Side-chain changes in a nanobody directed at archaeal Rpo11

The target is the archaeal DNA-directed RNA polymerase subunit Rpo11: MEIKVLENEKNRLRFEIVGGSHTLANMITKELWNEGDVTVSGYNLMHPQTQNIVILLETTKKDPKKVLLETLSSIKKKNTEFKTQFAKAMK

The starting nanobody, numbered sequentially along its chain, is: EVQLVESGGGLVQPGGSLRLSCAASGFIISFKGMSWVRQAPGKGLEWIGTILTDGSTYYNPSLKSLVTISRDNSKNTLYLQMNSLRAEDTATYYCAASDFEGVKKGGGYFEYWGQGTTVTVSS

In silico complex, binder last:
């Protein structure tokens, strides 16, 4: 997986996920929308000339890079909780 | 070719309900983000709400209690249910579509537009 930054501005971040999936993009952009400072969150639907996912994130005040990293931490936390609950169920 | 045709507009009494339809052709309706937008006479565009490809819905907070967006994939049709209509709801209502799977505050993404259907709320 490789990240290519396309736009990196004070309140706007657009980046490409090489080797990413629709599922990953949907999860990230949905979780981003839970942050109240986020004004834009989404990704491109399929392009005929490319298979890479492009995510767009805009904010009002907060640094988009920090917001994205916090969102990824939140997803990791949810994944860890799921793993814990599944392990309990198997016992 | 992407085409969107709205219907179901007309004259409605205050307090009434109305369901607008948007027939899509040239694409499968569940493969694009779909929005309703309205324009009252002499005013700017007002976003009503958006349904994304995964079925999630997002609404203008000022209209959220009055409207419901749905779609029927078997008919390739988008719907807007409006309740408790008032004179201020008099507007031309547009269906719009986008290849961007996302939303923004204050509106959706509107790359393809229908011609609009007019709703008049009057006694």
């Amino acid at each position: 997986m490789e990240i290519k930054v396309l736009e990196n501005e004070k309140n706007r971040l657009r980046f490409e996920i090489v080797g990413g999936s629709h599922t990953l993009a949907n999860m990230i952009t949905k979780e981003l929308w839970n942050e109240g400072d986020v004004t834009v969150s989404g990704y491109n639907l399929m392009h005929p000339q490319t298979q890479n996912i492009v995510i767009l994130l805009e904010t009002t005040k907060k640094d988009p890079k920090k917001v994205l990293l916090e969102t990824l931490s939140s997803i990791k936390k949810k994944n860890t909780e799921f793993k814990t609950q599944f392990a309990k169920a198997m016992k | 070719e992407v085409q969107l045709v709205e219907s179901g507009g007309g004259l409605v009494q205050p307090g009434g309900s109305l369901r607008l339809s948007c027939a899509a052709s040239g694409f499968i309706i569940s493969f694009k983000g779909m929005s309703w937008v309205r324009q009252a006479p002499g005013k700017g565009l007002e976003w009503i709400g958006t349904i994304l490809t995964d079925g999630s819905t997002y609404y203008n907070p000022s209209l959220k209690s009055l409207v419901t967006i749905s779609r029927d994939n078997s008919k390739n049709t988008l719907y807007l249910q409006m309740n408790s209509l008032r004179a201020e709801d008099t507007a031309t209502y547009y269906c719009a579509a986008s290849d961007f799977e996302g939303v923004k505050k204050g509106g959706g993404y509107f790359e393809y537009w229908g011609q609009g259907t007019t709703v008049t709320v009057s006694s």

Every structure and effect described here rests on a computed prediction of the interface, and none is measured.

1. The binder carrying F31→M + D99→W is predicted to fall far short of the starting design in binding the target. Originally, F31 in CDR1 only grazes target L45, while D99 in CDR3 forms a main-chain hydrogen bond with the same residue. The variant cannot be placed reliably on the target. A bulky tryptophan might disturb the loop backbone, but neither change is isolated, and both are discarded.

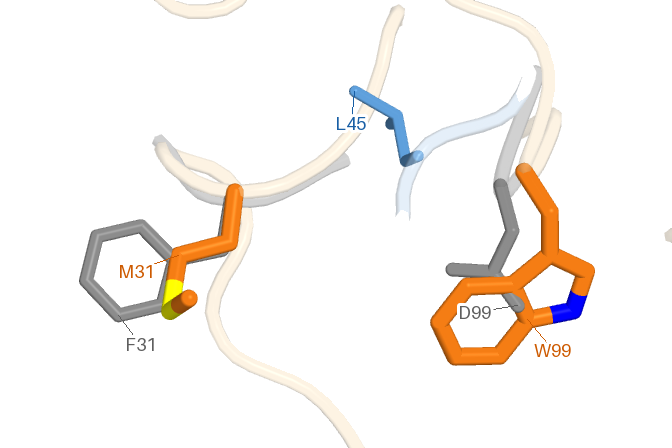
F31→M + D99→W beside target L45, with old side chains in gray, new ones in orange and target residues in blue. Here and below, any dashes link polar atoms that lie close in one sampled model; the text counts only contacts that most of the models share.

2. The F31→L + D99→Q variant's predicted engagement with the target fades sharply. Glutamine is much closer to aspartate in size than tryptophan is, yet the binding geometry is again uncertain. Bulk alone therefore seems a poor explanation: the binder may need its aromatic ring at 31, its aspartate at 99, or both. The starting design stands.

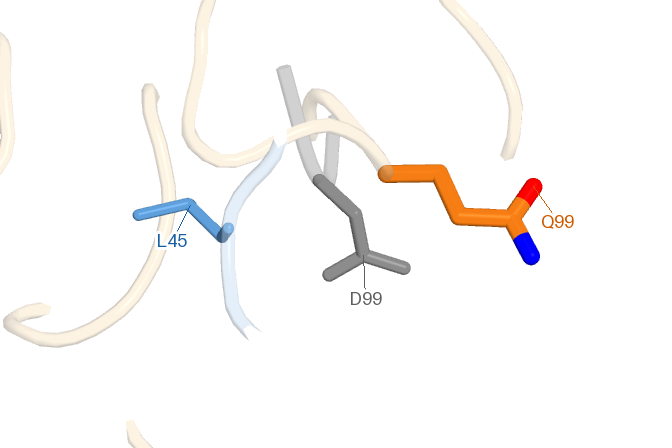
D99→Q near target L45, with the variant laid onto the earlier design's pose.

3. Set against the starting design, S56→T + G102→P is expected to bind far more weakly. Binder S56 in CDR2 hydrogen-bonds to target K30, and G102 in CDR3 lies lightly against target S41 and G42; the variant has no dependable placement. Proline restricts the backbone and could distort the main-chain pairing on either side of it, although the branched threonine may also contribute. Neither change is kept.

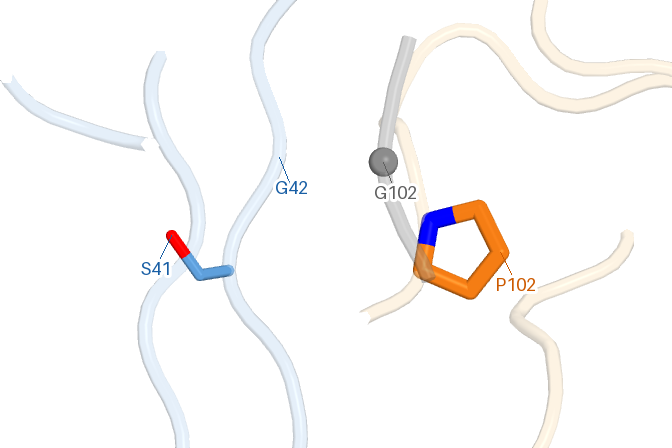
G102→P beside target S41 and G42.

4. Modelling T53→R + S56→D suggests better binding than the starting design achieves. At binder position 56, the hydrogen bond to target K30 becomes a salt bridge, so this lysine now meets two carboxylates, binder D54 and D56. Position 53 exchanges packing against target L45 for a glancing contact with target H22. In CDR3, the backbone hydrogen bond of D99 moves from target L45 to N44, F100 gains contact with target N44, and E101 leaves target L45. The added charge pairing is a plausible cause, though its effect cannot be separated from the arginine's. Both changes are carried forward.

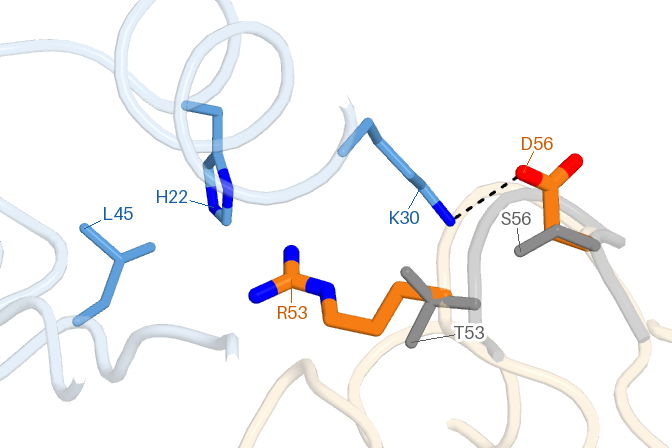
T53→R + S56→D with target H22, K30 and L45.

5. Under D54→S + D56→T, predicted binding is far worse than for the best design so far. Both aspartates form salt bridges with target K30, and binder D54 also hydrogen-bonds to target N26. With neutral hydroxyl groups in their place, no trustworthy complex emerges. This supports the inference that the target lysine favors negative charge nearby, and the aspartates stay.

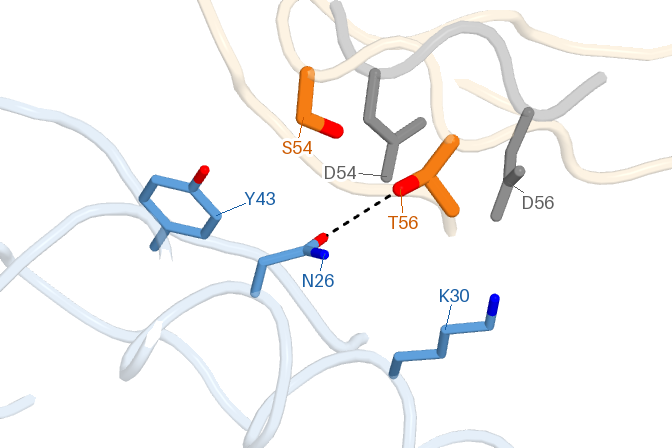
D54→S + D56→T with target N26, K30 and Y43.

6. Where Y109→Q is made, the binder's computed affinity slips. The CDR3 tyrosine only brushes target V40, whereas glutamine makes no lasting contact, and the hydrogen bond from binder Y58 to target K30 also disappears. A loss at so marginal a contact suggests that the ring helps to support the loop. The change is dropped.

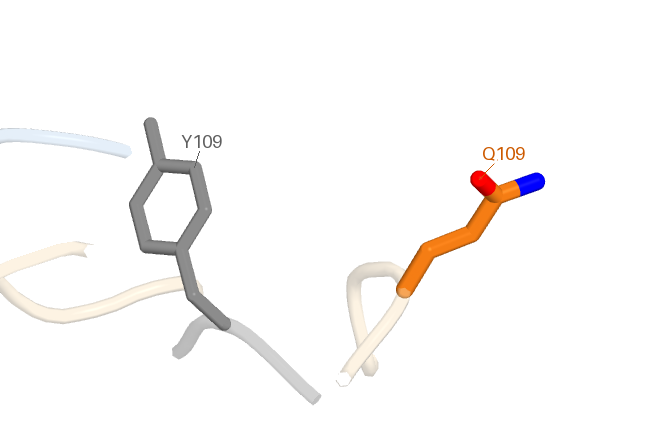
Y109→Q, with the old binder laid onto the new pose and no target residue close enough to be drawn.

7. The binder carrying Y109→F is predicted to outperform the best design so far. Phenylalanine brushes target V40 just as tyrosine does, so the contacts do not explain the gain. Read with step 6, the result suggests that this position suits a ring without a polar tip, as befits a neighbor of valine. F109 is retained.

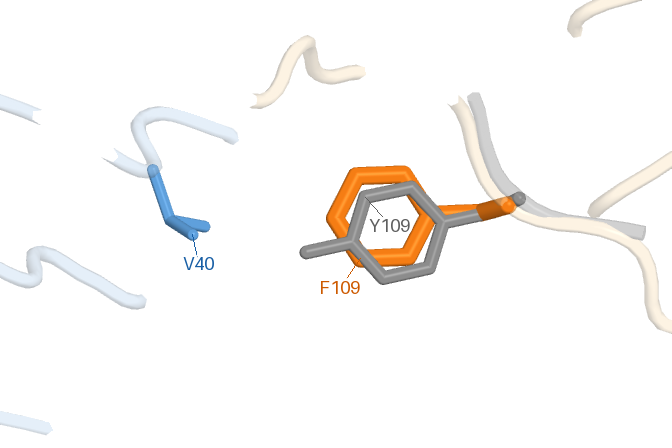
Y109→F beside target V40.

8. The G33→A + E101→Q variant's modelled engagement with the target strengthens. Position 33 in CDR1 makes no persistent contact before or after, and binder Q101 keeps the glutamate's main-chain hydrogen bond and packing with target Y43. The gains lie elsewhere, with binder D56, Y58 and F109 settling against target K30, W33 and V40, respectively. Alanine may stiffen its loop, or removing a charge may ease the fit of CDR3; the step does not distinguish these possibilities. Both changes join the best design so far.

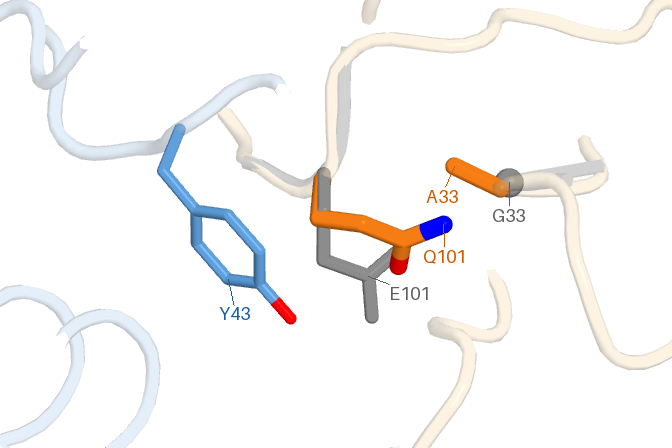
G33→A + E101→Q with target Y43.

9. Compared with the best design so far, F100→L + Q101→F is expected to bind much more weakly. Binder F100 spans target V40, G42, Y43, N44 and L56, while Q101 pairs with the backbone of target Y43. The variant finds no reliable binding position. Leucine may cover this strand surface less well, or a new ring at 101 may crowd it. Both changes are set aside.

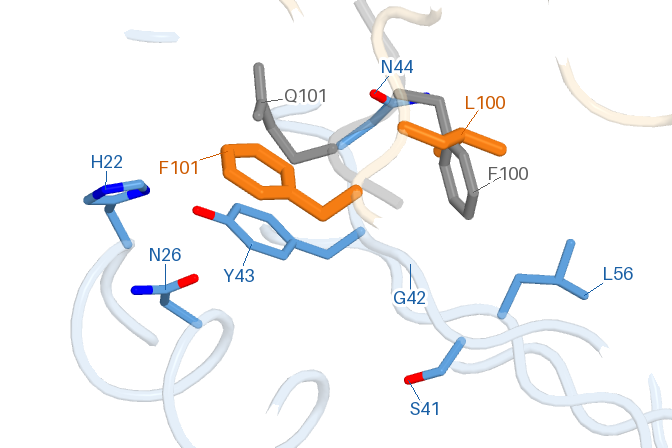
F100→L + Q101→F among target H22, N26, S41, G42, Y43, N44 and L56.

10. Modelling R53→W suggests poorer binding. By this stage the arginine rests against target H22; tryptophan keeps that contact and adds target N26, but binder Y58 loses its hydrogen bond to target K30. The rigid indole may gain its extra contact by shifting CDR2 along the target helix. R53 remains.

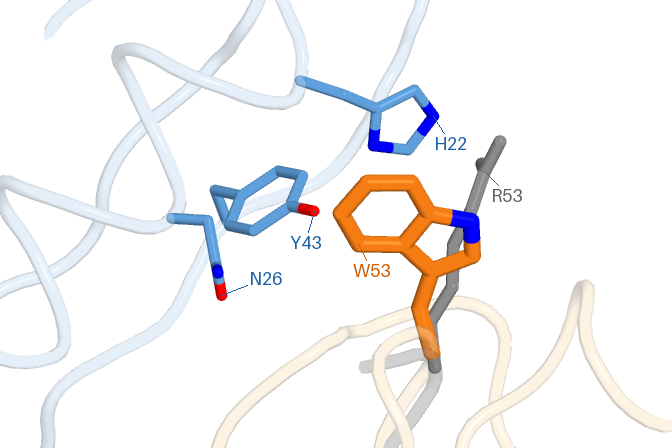
R53→W with target H22, N26 and Y43.

11. Under K104→L, computed binding is much worse. The CDR3 lysine lies against target V40, whereas leucine only skims target W33, T39 and V40. A long, flexible side chain seems to fit here better than a shorter, branched one, even beside hydrophobic partners, and the lost charge may matter too. The lysine is kept.

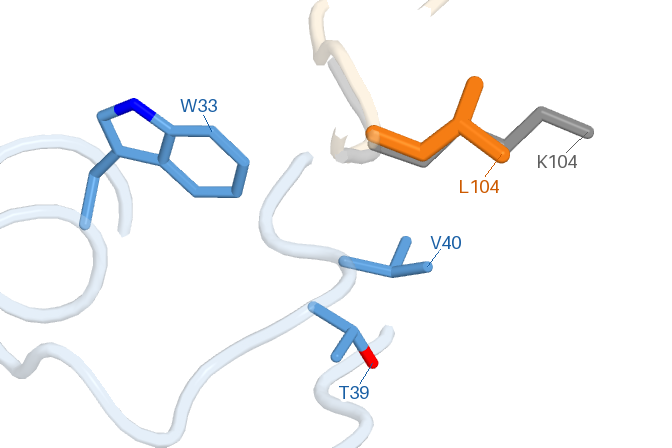
K104→L with target W33, T39 and V40.

12. Where F100→W + K104→W is made, predicted affinity drops steeply. Binder W100 keeps most of the phenylalanine's partners but trades target V40 for V54, while binder W104 still meets target V40. Elsewhere, binder Y58 and D99 lose their hydrogen bonds to target K30 and N44, and binder F109 no longer packs against target V40. One or both larger rings probably push the surrounding interface out of alignment, and neither is adopted.

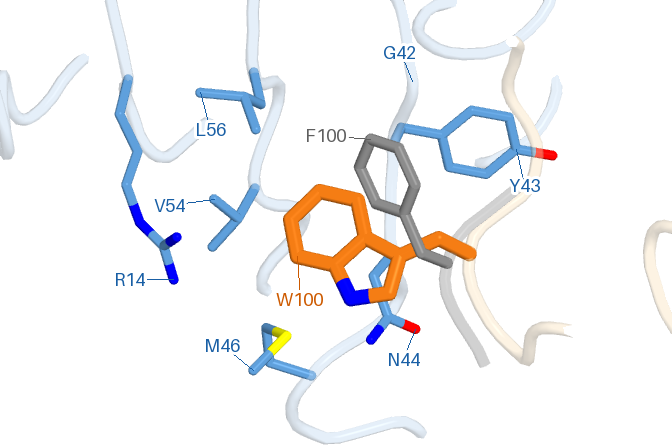
F100→W among target R14, G42, Y43, N44, M46, V54 and L56.

13. The binder carrying L52→E is predicted to trail the best design so far by a wide margin. L52 in CDR2 makes only slight contact with target K30, and the glutamate variant cannot be positioned with confidence. A nearby lysine evidently does not guarantee a useful salt bridge. Another acid may repel binder D54 and D56, or leucine may support the loops, and it stays in place.

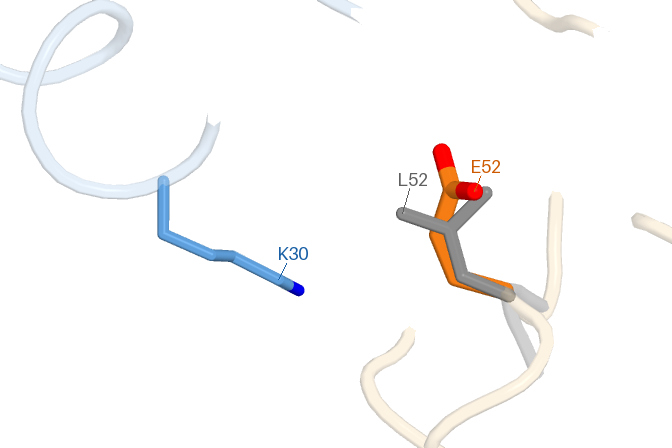
L52→E near target K30, with the variant laid onto the earlier design's pose.

14. The L52→Y + K105→E variant's expected engagement with the target weakens greatly. Tyrosine loses the leucine's light contact with target K30. In CDR3, E105 preserves the main-chain bond to target T39 but gives up the lysine's packing against target W33 and T39 and its hydrogen bond to the backbone of target G36. A carboxylate cannot replace lysine as a donor, which may explain part of the decline. Binder Y58 also loses its hold on target K30 and W33, and both changes are rejected.

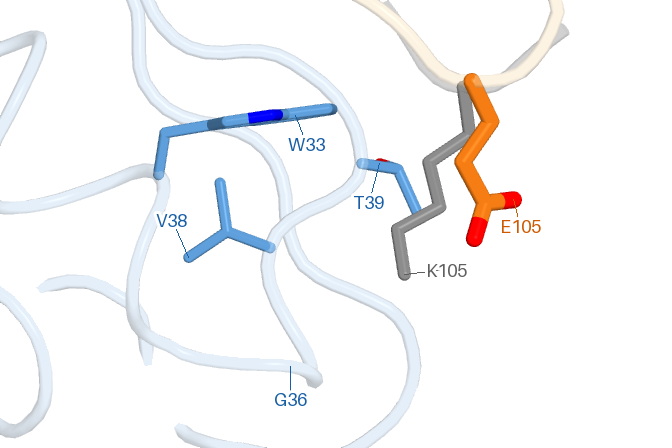
K105→E with target W33, G36, V38 and T39.

15. Against the best design so far, F100→Y is computed to bind far less tightly. Tyrosine retains target Y43 and N44 but loses V40, G42 and L56, and the hydrogen bonds from binder Y58 to target K30 and from binder D99 to target N44 vanish. Since only a hydroxyl is added, the site appears to lack room or a polar partner for it. F100 is retained.

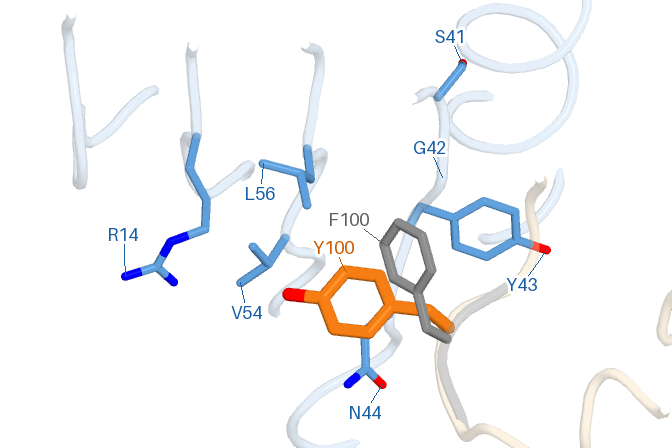
F100→Y among target R14, S41, G42, Y43, N44, V54 and L56.

16. Modelling Q101→E + V103→E suggests much poorer binding. Local contacts survive, with binder position 101 still on target Y43 and position 103 still on target W33 and S41. The losses fall in CDR2, where R53 and D56 stop packing against target H22 and K30, and D54 loses its hydrogen bond to target N26. Earlier designs accommodate E101, so a charge against the target tryptophan is the likelier liability, though it is not tested alone. Neither change is carried forward.

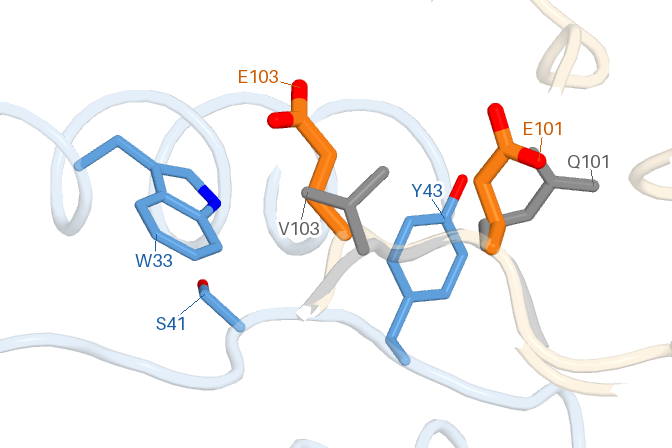
Q101→E + V103→E with target W33, S41 and Y43.

The best design overall comes from step 8. It carries G33→A + T53→R + S56→D + E101→Q + Y109→F and is predicted to bind far better than the starting nanobody, with a confidently modelled interface. Its sequence is: EVQLVESGGGLVQPGGSLRLSCAASGFIISFKAMSWVRQAPGKGLEWIGTILRDGDTYYNPSLKSLVTISRDNSKNTLYLQMNSLRAEDTATYYCAASDFQGVKKGGGFFEYWGQGTTVTVSS

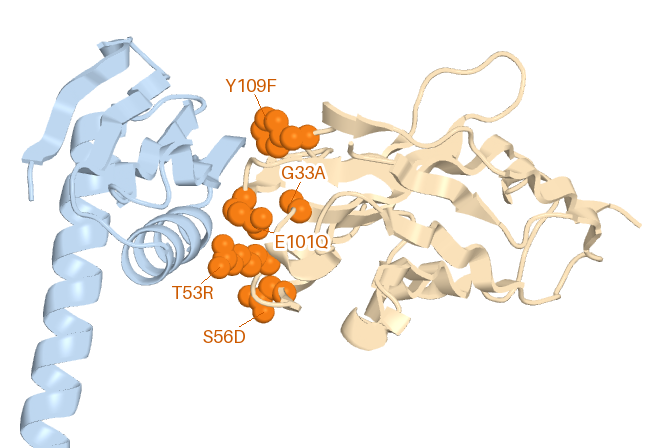
The whole final complex, with the target in pale blue, the binder in pale orange and side chains that differ from the start as orange spheres.

The predictions favor a binder that holds both the helical face of Rpo11 and the adjoining strand. On the helix, they favor aspartates at binder positions 54 and 56 around target K30, and arginine over tryptophan at 53 beside target H22. Binder Y58 links target K30 and W33, and the loss of its hydrogen bond recurs among variants with weaker predicted binding.

Along the strand, binder positions 99, 101, 103 and 105 make backbone hydrogen bonds with target N44, Y43, S41 and T39, respectively. The clearest side-chain preferences in CDR3 are phenylalanine at 100, a long lysine at 104 and phenylalanine at 109, all touching target V40. Support for binder F31, A33, D99, Q101, G102, V103 and K105, like that for the two CDR2 aspartates, comes only from paired changes. The predictions disfavor neutralizing both of those aspartates, adding an acid at 52, putting a hydroxyl on the ring at 100, or placing leucine at 104 or glutamine at 109. Less certainly, they also argue against extra bulk at 100, proline at 102 and negative charge at 103 or 105, next to target W33.